# A nanobody against alkylmercury lyase, swap by swap

The nanobody covers a patch of bacterial alkylmercury lyase made of a helix with an acidic end and the partly hydrophobic loops beside it. Every structure and ranking here comes from computer prediction, and nothing has been measured at the bench.

Target: MAIDEAVHRLHDRLPLKGRQRQLDKELLQIHKAILRSFVERGYPLRKKEIAGMLSDTDVTKALVRLCEDDLLILDTQSEEPIGAYPMTMENTPHRLIVNGHEIHAMCALDALAVSPMFGIETQIDSHCHISGEPIYLRQKEMEILEAKPSLDVHVGIRWQTPTTCAAHSLCLEMIFLGDRDRMKEWQGSEMESREVFVLHEAVEFAAAFFVPLMEE

Starting nanobody: QVQLQESGGGLVQAGGSLRLSCTYSGQTNLIVPFGWFRQAPGKERETVATIKQITGGTQYADAVKGRFTISRDNAKDTVYLEMNSLKPEDTAVYYCASRRGGGGGGEYDNWGQGTQVTVSS

Backbone model:
């Protein structure tokens, strides 16, 4: 599948930029500030920090507004921000080192997006979904500077059928695959629902989908 | 936790109308969207309609567009599903559900008990 078709298909399921574009200026700046905070500090803005950026909206309403469009995820107990695509504080399999901070990506494709979004080098520690063996990537913007086990790492996306998913930004599985053999094993005969990308295609895909969130 | 209680189901002839109600209570301050879902015998549960808390934006399954309307009345802590031009294919148990803004995922995590809608020919 061409990259622009894949970006379009992902937008149909998780229209992050379209939803961000509908925010007023105040909330737009808060959303971008949350994303920057992950990279700059290693965690998102706190509820009190978000409240300090609001002129006349209570913080609960602002949080709900961002969450209802999947632009923000809160911890269920503390109700503090913990995630904003592509980044999260939750202990996902996709660990990132950025600016000396440890954070996590939501999914495999998300992990490849952080470097091009912010123009900074990242290290990615993950695993092959099939074999469990470690995957390490060092990335600067669109370039993979180092890859283990090799540059033959792939990304897989399992598209869910619309009839089996409720309201839908999160019916996706996006994973790393250690090499072409693990990719073939994972994909099997399900080529319509299980789409695969070689590493450079996955980087292009991730950037095309996520970089627009940081545009002025 | 959010508690959800559906009402308004019943038996109706094809072409008829029903309005379902979902009354909610409990920890509602971070509820992100509400949704109506349905499950017919032998089929998987499917989305019927959703409504967002702040923007009021709605979404509908293709099978019900133009016939069903989701709405809410915050003064009554109630979400409605107005169902018009009912067809036998709309026969199902209808569930109200909500999702809170926590935990990642997007799964609806609070469900009502369900209300039966039966459309006879």

Numbering runs sequentially along each chain, with no antibody scheme. At the start, binder residues 53 to 55 in CDR2 hydrogen bond to target Glu68, while CDR1 lies against the helix and the following loop. Binder Lys52 and Arg99 form salt bridges with target Asp69 and Asp70, respectively.

All swaps are in the binder. Each mutant is built on the running best, and its swaps carry forward only if it ranks higher.

## CDR3 glycines and the helix face

The first mutant pairs G102A with G104Y. Gly102 grazes target residues 73 to 76, and Gly104 brushes target Ile73 and Leu170. It ranks lower than the start. Ala102 rests against target Leu74, Asp75 and Thr76, and Tyr104 lies on target Met106, hydrogen bonding to its backbone. These added contacts don't explain the drop.

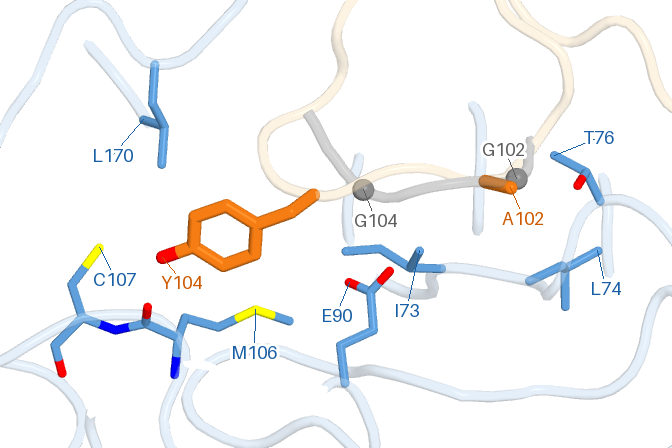
G102A and G104Y near target Leu74, Thr76 and Met106, with old side chains gray, new ones orange and target residues blue. Throughout, dashed lines are the polar contacts of just the one model drawn; only those that persist from model to model count as bonds in the text.

Next come V32A and T55P. Val32 sits against target Cys67 and Glu68, while Thr55 touches target Arg65 and hydrogen bonds to Glu68 through both backbone and side chain. The mutant ranks far lower, with no reliable placement on the target. Proline lacks both a backbone NH and a hydroxyl, and alanine offers less packing surface, so either could be responsible.

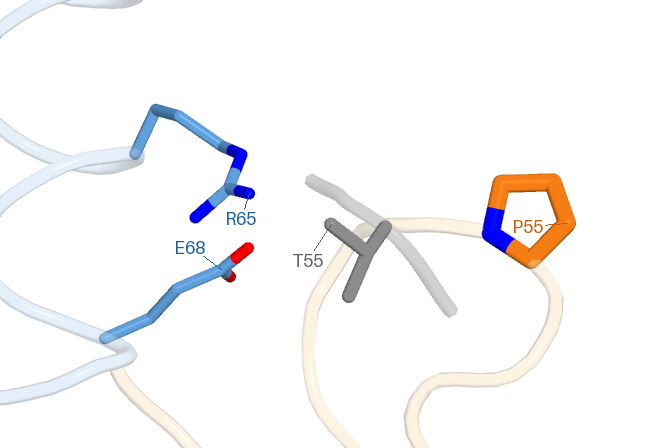
T55P laid onto the earlier pose, beside target Arg65 and Glu68.

N29F and G104P replace Asn29, which skims target Thr60, Val64 and Glu79, and the lightly engaged Gly104. This pair also ranks far lower, and its binding geometry is uncertain. Proline may restrict the shape of CDR3, though the phenylalanine cannot be cleared.

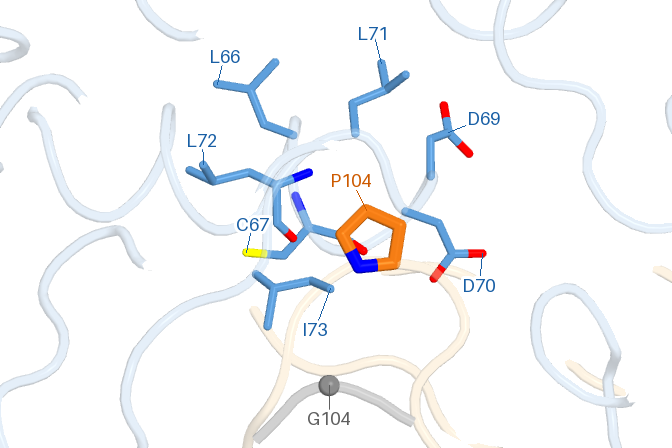
G104P overlaid on the earlier pose, near target Asp70, Leu72 and Ile73.

G101A and G103V change Gly101, which shares a backbone hydrogen bond with target Leu74, and Gly103, which brushes the same loop. The result ranks higher and becomes the running best. Ala101 nestles against target Cys67 and Leu74, Val103 only grazes target Thr76, and binder Leu30 leaves Leu74. A methyl filling a small hydrophobic space is a plausible reason, but neither swap is tested alone.

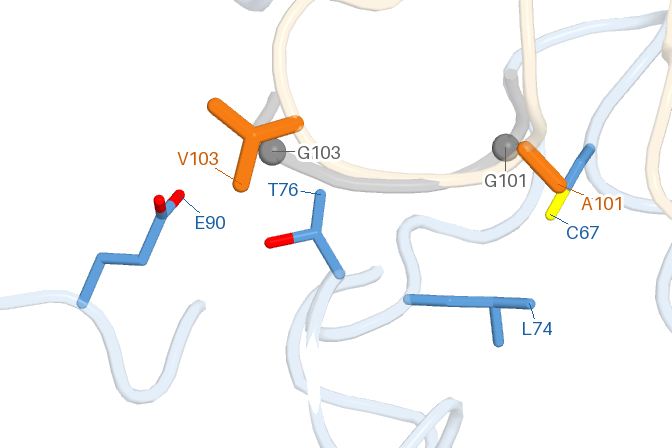
G101A and G103V with target Cys67, Leu74 and Thr76.

P33V replaces a proline with no lasting target contact, and T55S trims the threonine touching target Arg65 and Glu68. Together they rank higher, so both stay. Ser55 gives up Arg65 but keeps both hydrogen bonds to Glu68, which Val33 just reaches. Binder Val32 gains target Val64, binder Arg99 regains its salt bridge, and binder Gly106 bonds to the backbone of target Ala167. Removing the proline may help the loops settle.

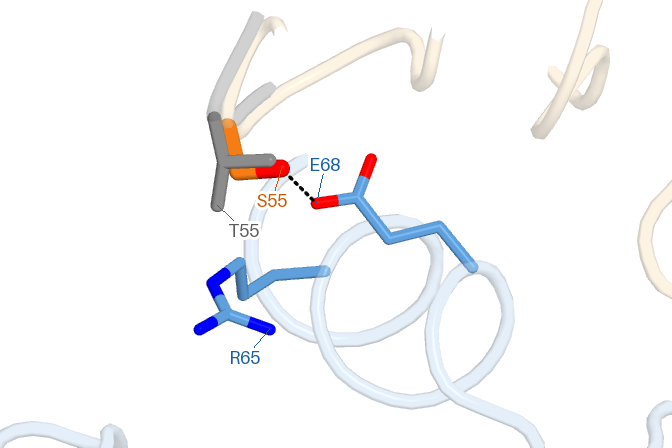
T55S beside target Arg65 and Glu68.

## Where the helix meets the loops

L30Q and Y108D alter Leu30, which leans on target Glu79, and Tyr108, now only skimming target Cys165 and Ala167. The ranking is lower. Gln30 adds a hydrogen bond to Glu79, but Asp108 finds no steady partner and binder Gly106 loses its backbone bond. An extra negative charge may also suit this acidic patch poorly.

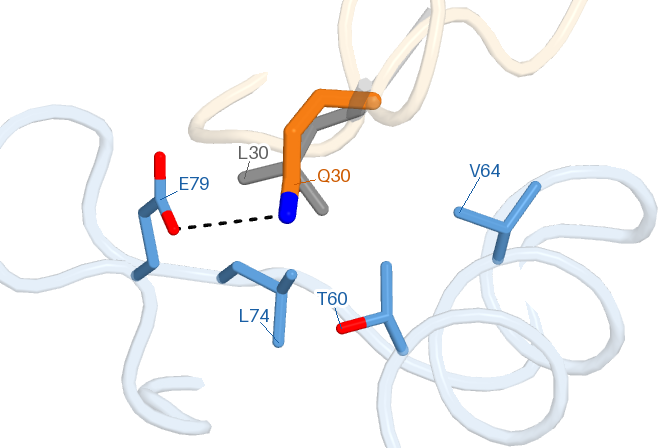
L30Q among target Thr60, Val64, Leu74 and Glu79.

S55G comes with A101R. Ser55 hydrogen bonds to target Glu68, and Ala101 fits against target Cys67 and Leu74. This mutant ranks far lower and has no dependable pose. Glycine removes a bonding hydroxyl, and arginine is probably too large for the alanine's niche.

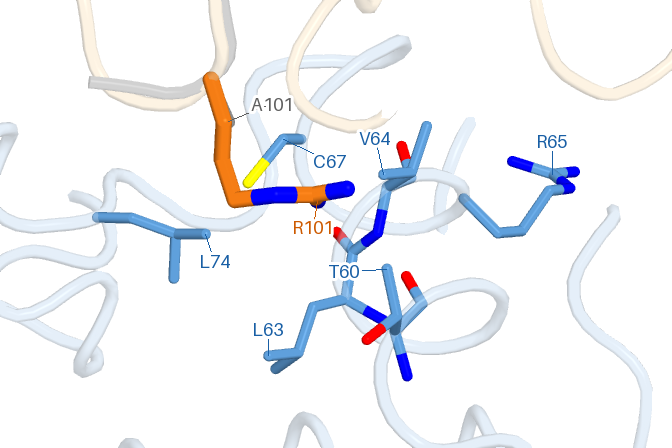
A101R laid onto the earlier pose, near target Val64, Cys67 and Leu74.

V32I enlarges the valine on target Val64, Cys67 and Glu68, while G102K replaces a glycine grazing target Ile73, Leu74 and Thr76. The pair ranks lower. Ile32 keeps the same partners, Lys102 meets Thr76, and binder Val103 gains packing and a backbone bond to target Leu74. The contacts offer no clear cause, though this is the second setback involving Gly102.

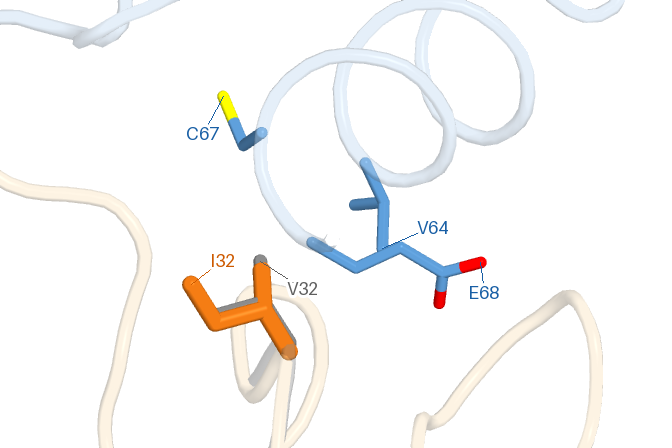
V32I against target Val64, Cys67 and Glu68.

Now take N29H and G104M. Asn29 lightly touches target Thr60, Val64 and Glu79, and Gly104 at this stage has no steady partner. The mutant ranks higher and takes over as the running best. His29 hydrogen bonds to Glu79, Met104 lies across target Ile73 and Tyr85, and binder Leu30 gains target Thr76. The new polar bond and the hydrophobic cover could both contribute.

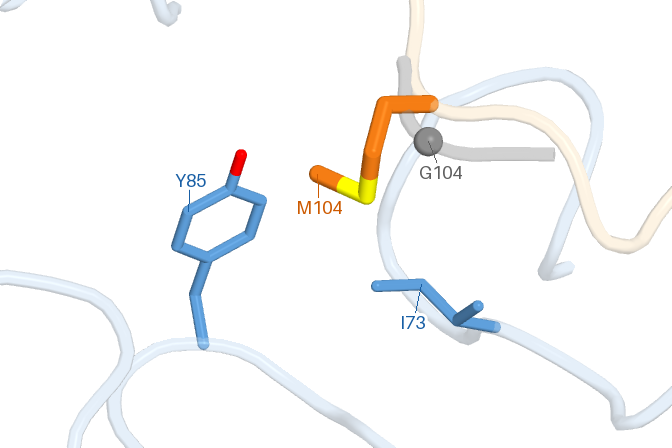
G104M with target Ile73 and Tyr85.

G57S and R100T change two residues that make no lasting target contact. Their combination ranks higher and is carried forward. Ser57 stays unengaged and Thr100 merely brushes target Thr76, so the benefit is probably indirect. Binder Val33 now packs against target Glu68, binder Arg99 bonds to the backbone of target Cys67, and binder Met104 reaches target Asp70.

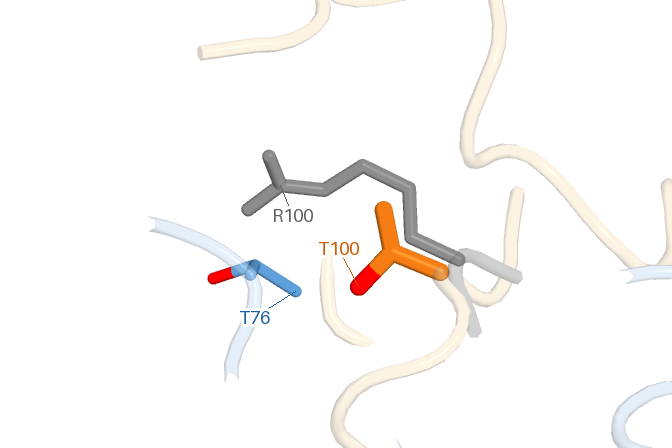
R100T near target Thr76.

S55T restores threonine in place of the serine bonded to target Glu68. Its companion, M104F, replaces a methionine that covers target Asp70, Leu72, Ile73 and Tyr85 and shares a backbone bond with Ala167. The rank is about the same, so neither is kept. Thr55 recovers target Arg65, Phe104 trades Leu72 and the backbone bond for target Met106, and binder Val33 loses its packing. Gains and losses may cancel.

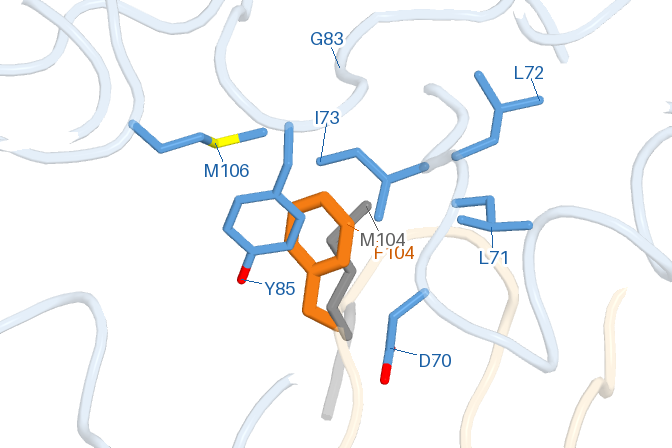
M104F among target Asp70, Ile73, Tyr85 and Met106.

L30F and V32G both fall in CDR1, where Leu30 contacts target Thr76 and Glu79 and Val32 rests on the helix. The mutant ranks far lower. The nanobody shifts, with Phe30 spreading over target Thr60, Val64, Leu74 and Glu79 while Gly32 hardly reaches the helix. Binder His29 loses its hydrogen bond, and binder Val33 and Gln53 lose packing. As with V32A, shrinking the valine may remove a support.

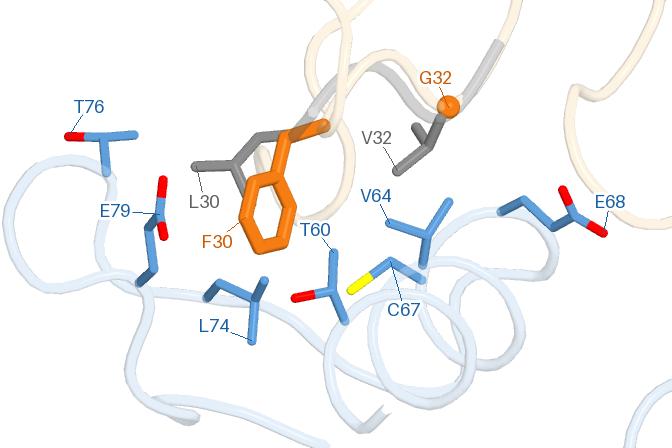
L30F and V32G with target Val64, Cys67, Glu68, Leu74 and Glu79.

## Around the acidic end of the helix

S55D and R99Y replace the serine bonded to target Glu68 and the arginine that pairs with target Asp70 while bonding to the backbone of Cys67 and Glu68. The result ranks far lower, without a trustworthy pose. Aspartate would put negative charge beside Glu68, and tyrosine cannot form the salt bridge, so both are suspects.

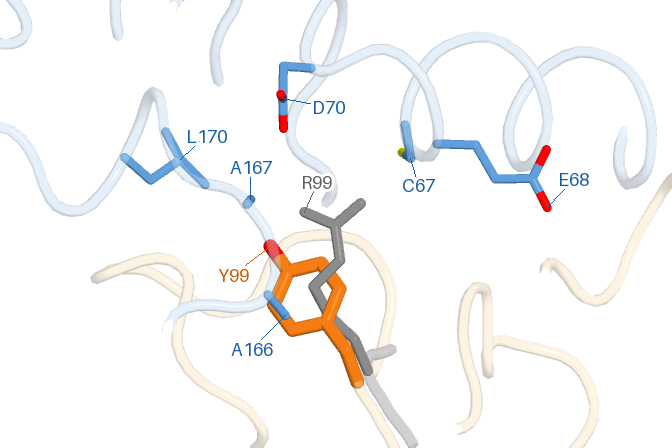
R99Y near target Cys67, Glu68 and Asp70.

I31H changes an isoleucine grazing target Val64, and R99S shortens that same arginine. This one ranks lower. His31 still only grazes Val64, and Ser99 has no steady target contact. Losing the arginine's charge and reach is the likelier cause, despite extra packing between binder His29 and target Glu79.

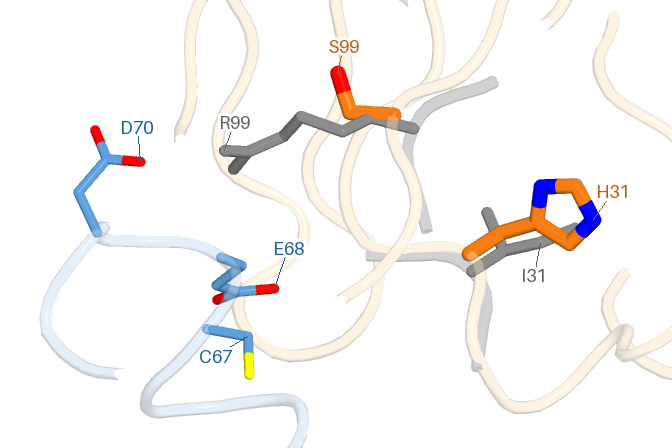
R99S and I31H, with target Cys67, Glu68 and Asp70.

G105K and E107Y act on Gly105, whose backbone bonds to target Asp70, and Glu107, which skims target Cys165, Ala167 and Ser169. They rank lower than the running best. Lys105 forms a salt bridge with Asp70 but sits near the like charge of target Arg19, and Tyr107 finds no partner. Binder Leu30, Val33 and Arg99 each lose a contact, suggesting that the new bridge does not repay the disturbance.

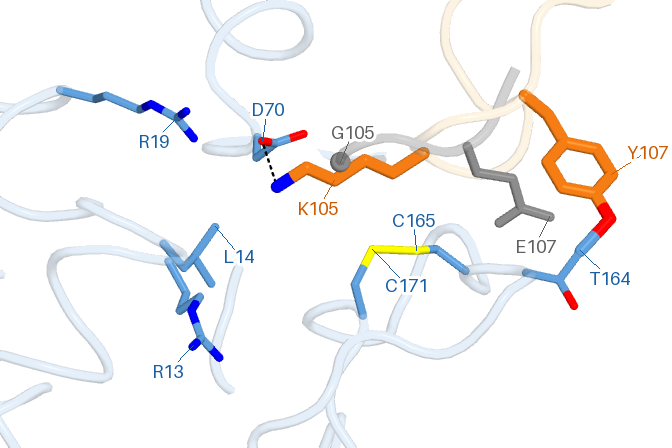
G105K and E107Y with target Arg19, Asp70 and Cys165.

I54V trims the isoleucine lying on target Lys61, Val64, Arg65 and Glu68, while V103I extends a valine brushing target Ile73. The ranking is essentially unchanged, and the running best stands. Val54 loses packing on Glu68 but retains its backbone bond and other partners, and Ile103 makes no lasting contact. Both positions seem to tolerate a one-carbon change.

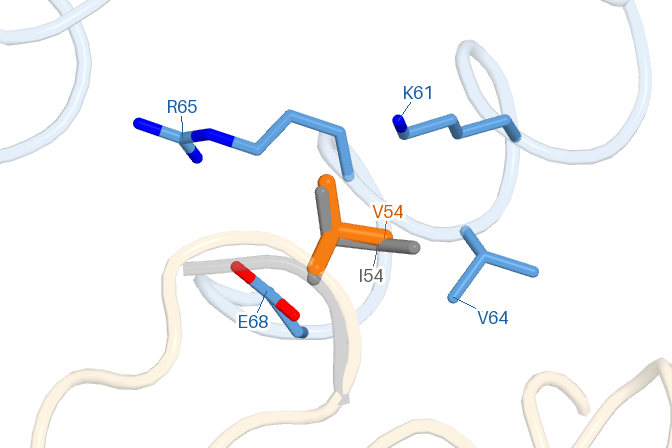
I54V against target Lys61, Val64, Arg65 and Glu68.

## The whole interface

The best design carries N29H, P33V, T55S, G57S, R100T, G101A, G103V and G104M. It ranks far higher than the start, and its interface is predicted with confidence.

Final nanobody: QVQLQESGGGLVQAGGSLRLSCTYSGQTHLIVVFGWFRQAPGKERETVATIKQISGSTQYADAVKGRFTISRDNAKDTVYLEMNSLKPEDTAVYYCASRTAGVMGGEYDNWGQGTQVTVSS

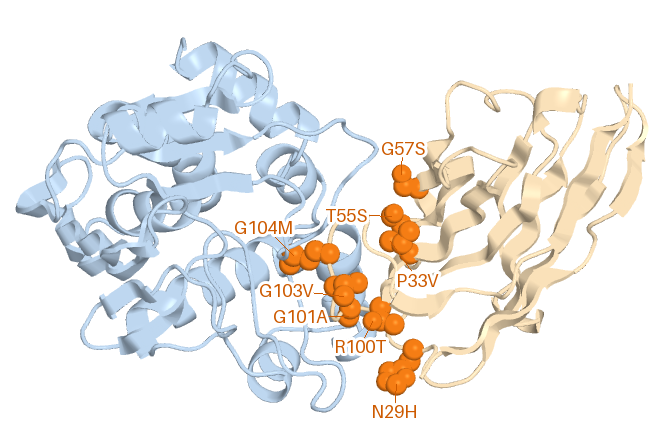
The final complex, with the target pale blue, the binder pale orange and side chains that differ from the start as orange spheres.

Because the swaps come in pairs, preferences at single positions are inferences. The predictions favor a binder that satisfies the acidic end of the helix. That means CDR2 backbone donors and serine or threonine at 55 for target Glu68, plus arginine at 99 and glycine at 105 for target Asp70. Binder Lys52 pairs with target Asp69 but is never varied.

Around this polar core, they favor hydrophobic side chains of fitting size: valine at 32, isoleucine or valine at 54, alanine at 101, and methionine or perhaps phenylalanine at 104 over target Ile73 and Tyr85. Histidine at 29 and leucine at 30 suit the edge by target Glu79.

They disfavor proline at 55 or 104, shrinking 32, adding a side chain at 102, bulk at 101, and like charges beside target Glu68 or Arg19. Several mutants add contacts and still rank lower, so the predictions favor additions that leave the existing hydrogen bonds and helix packing intact.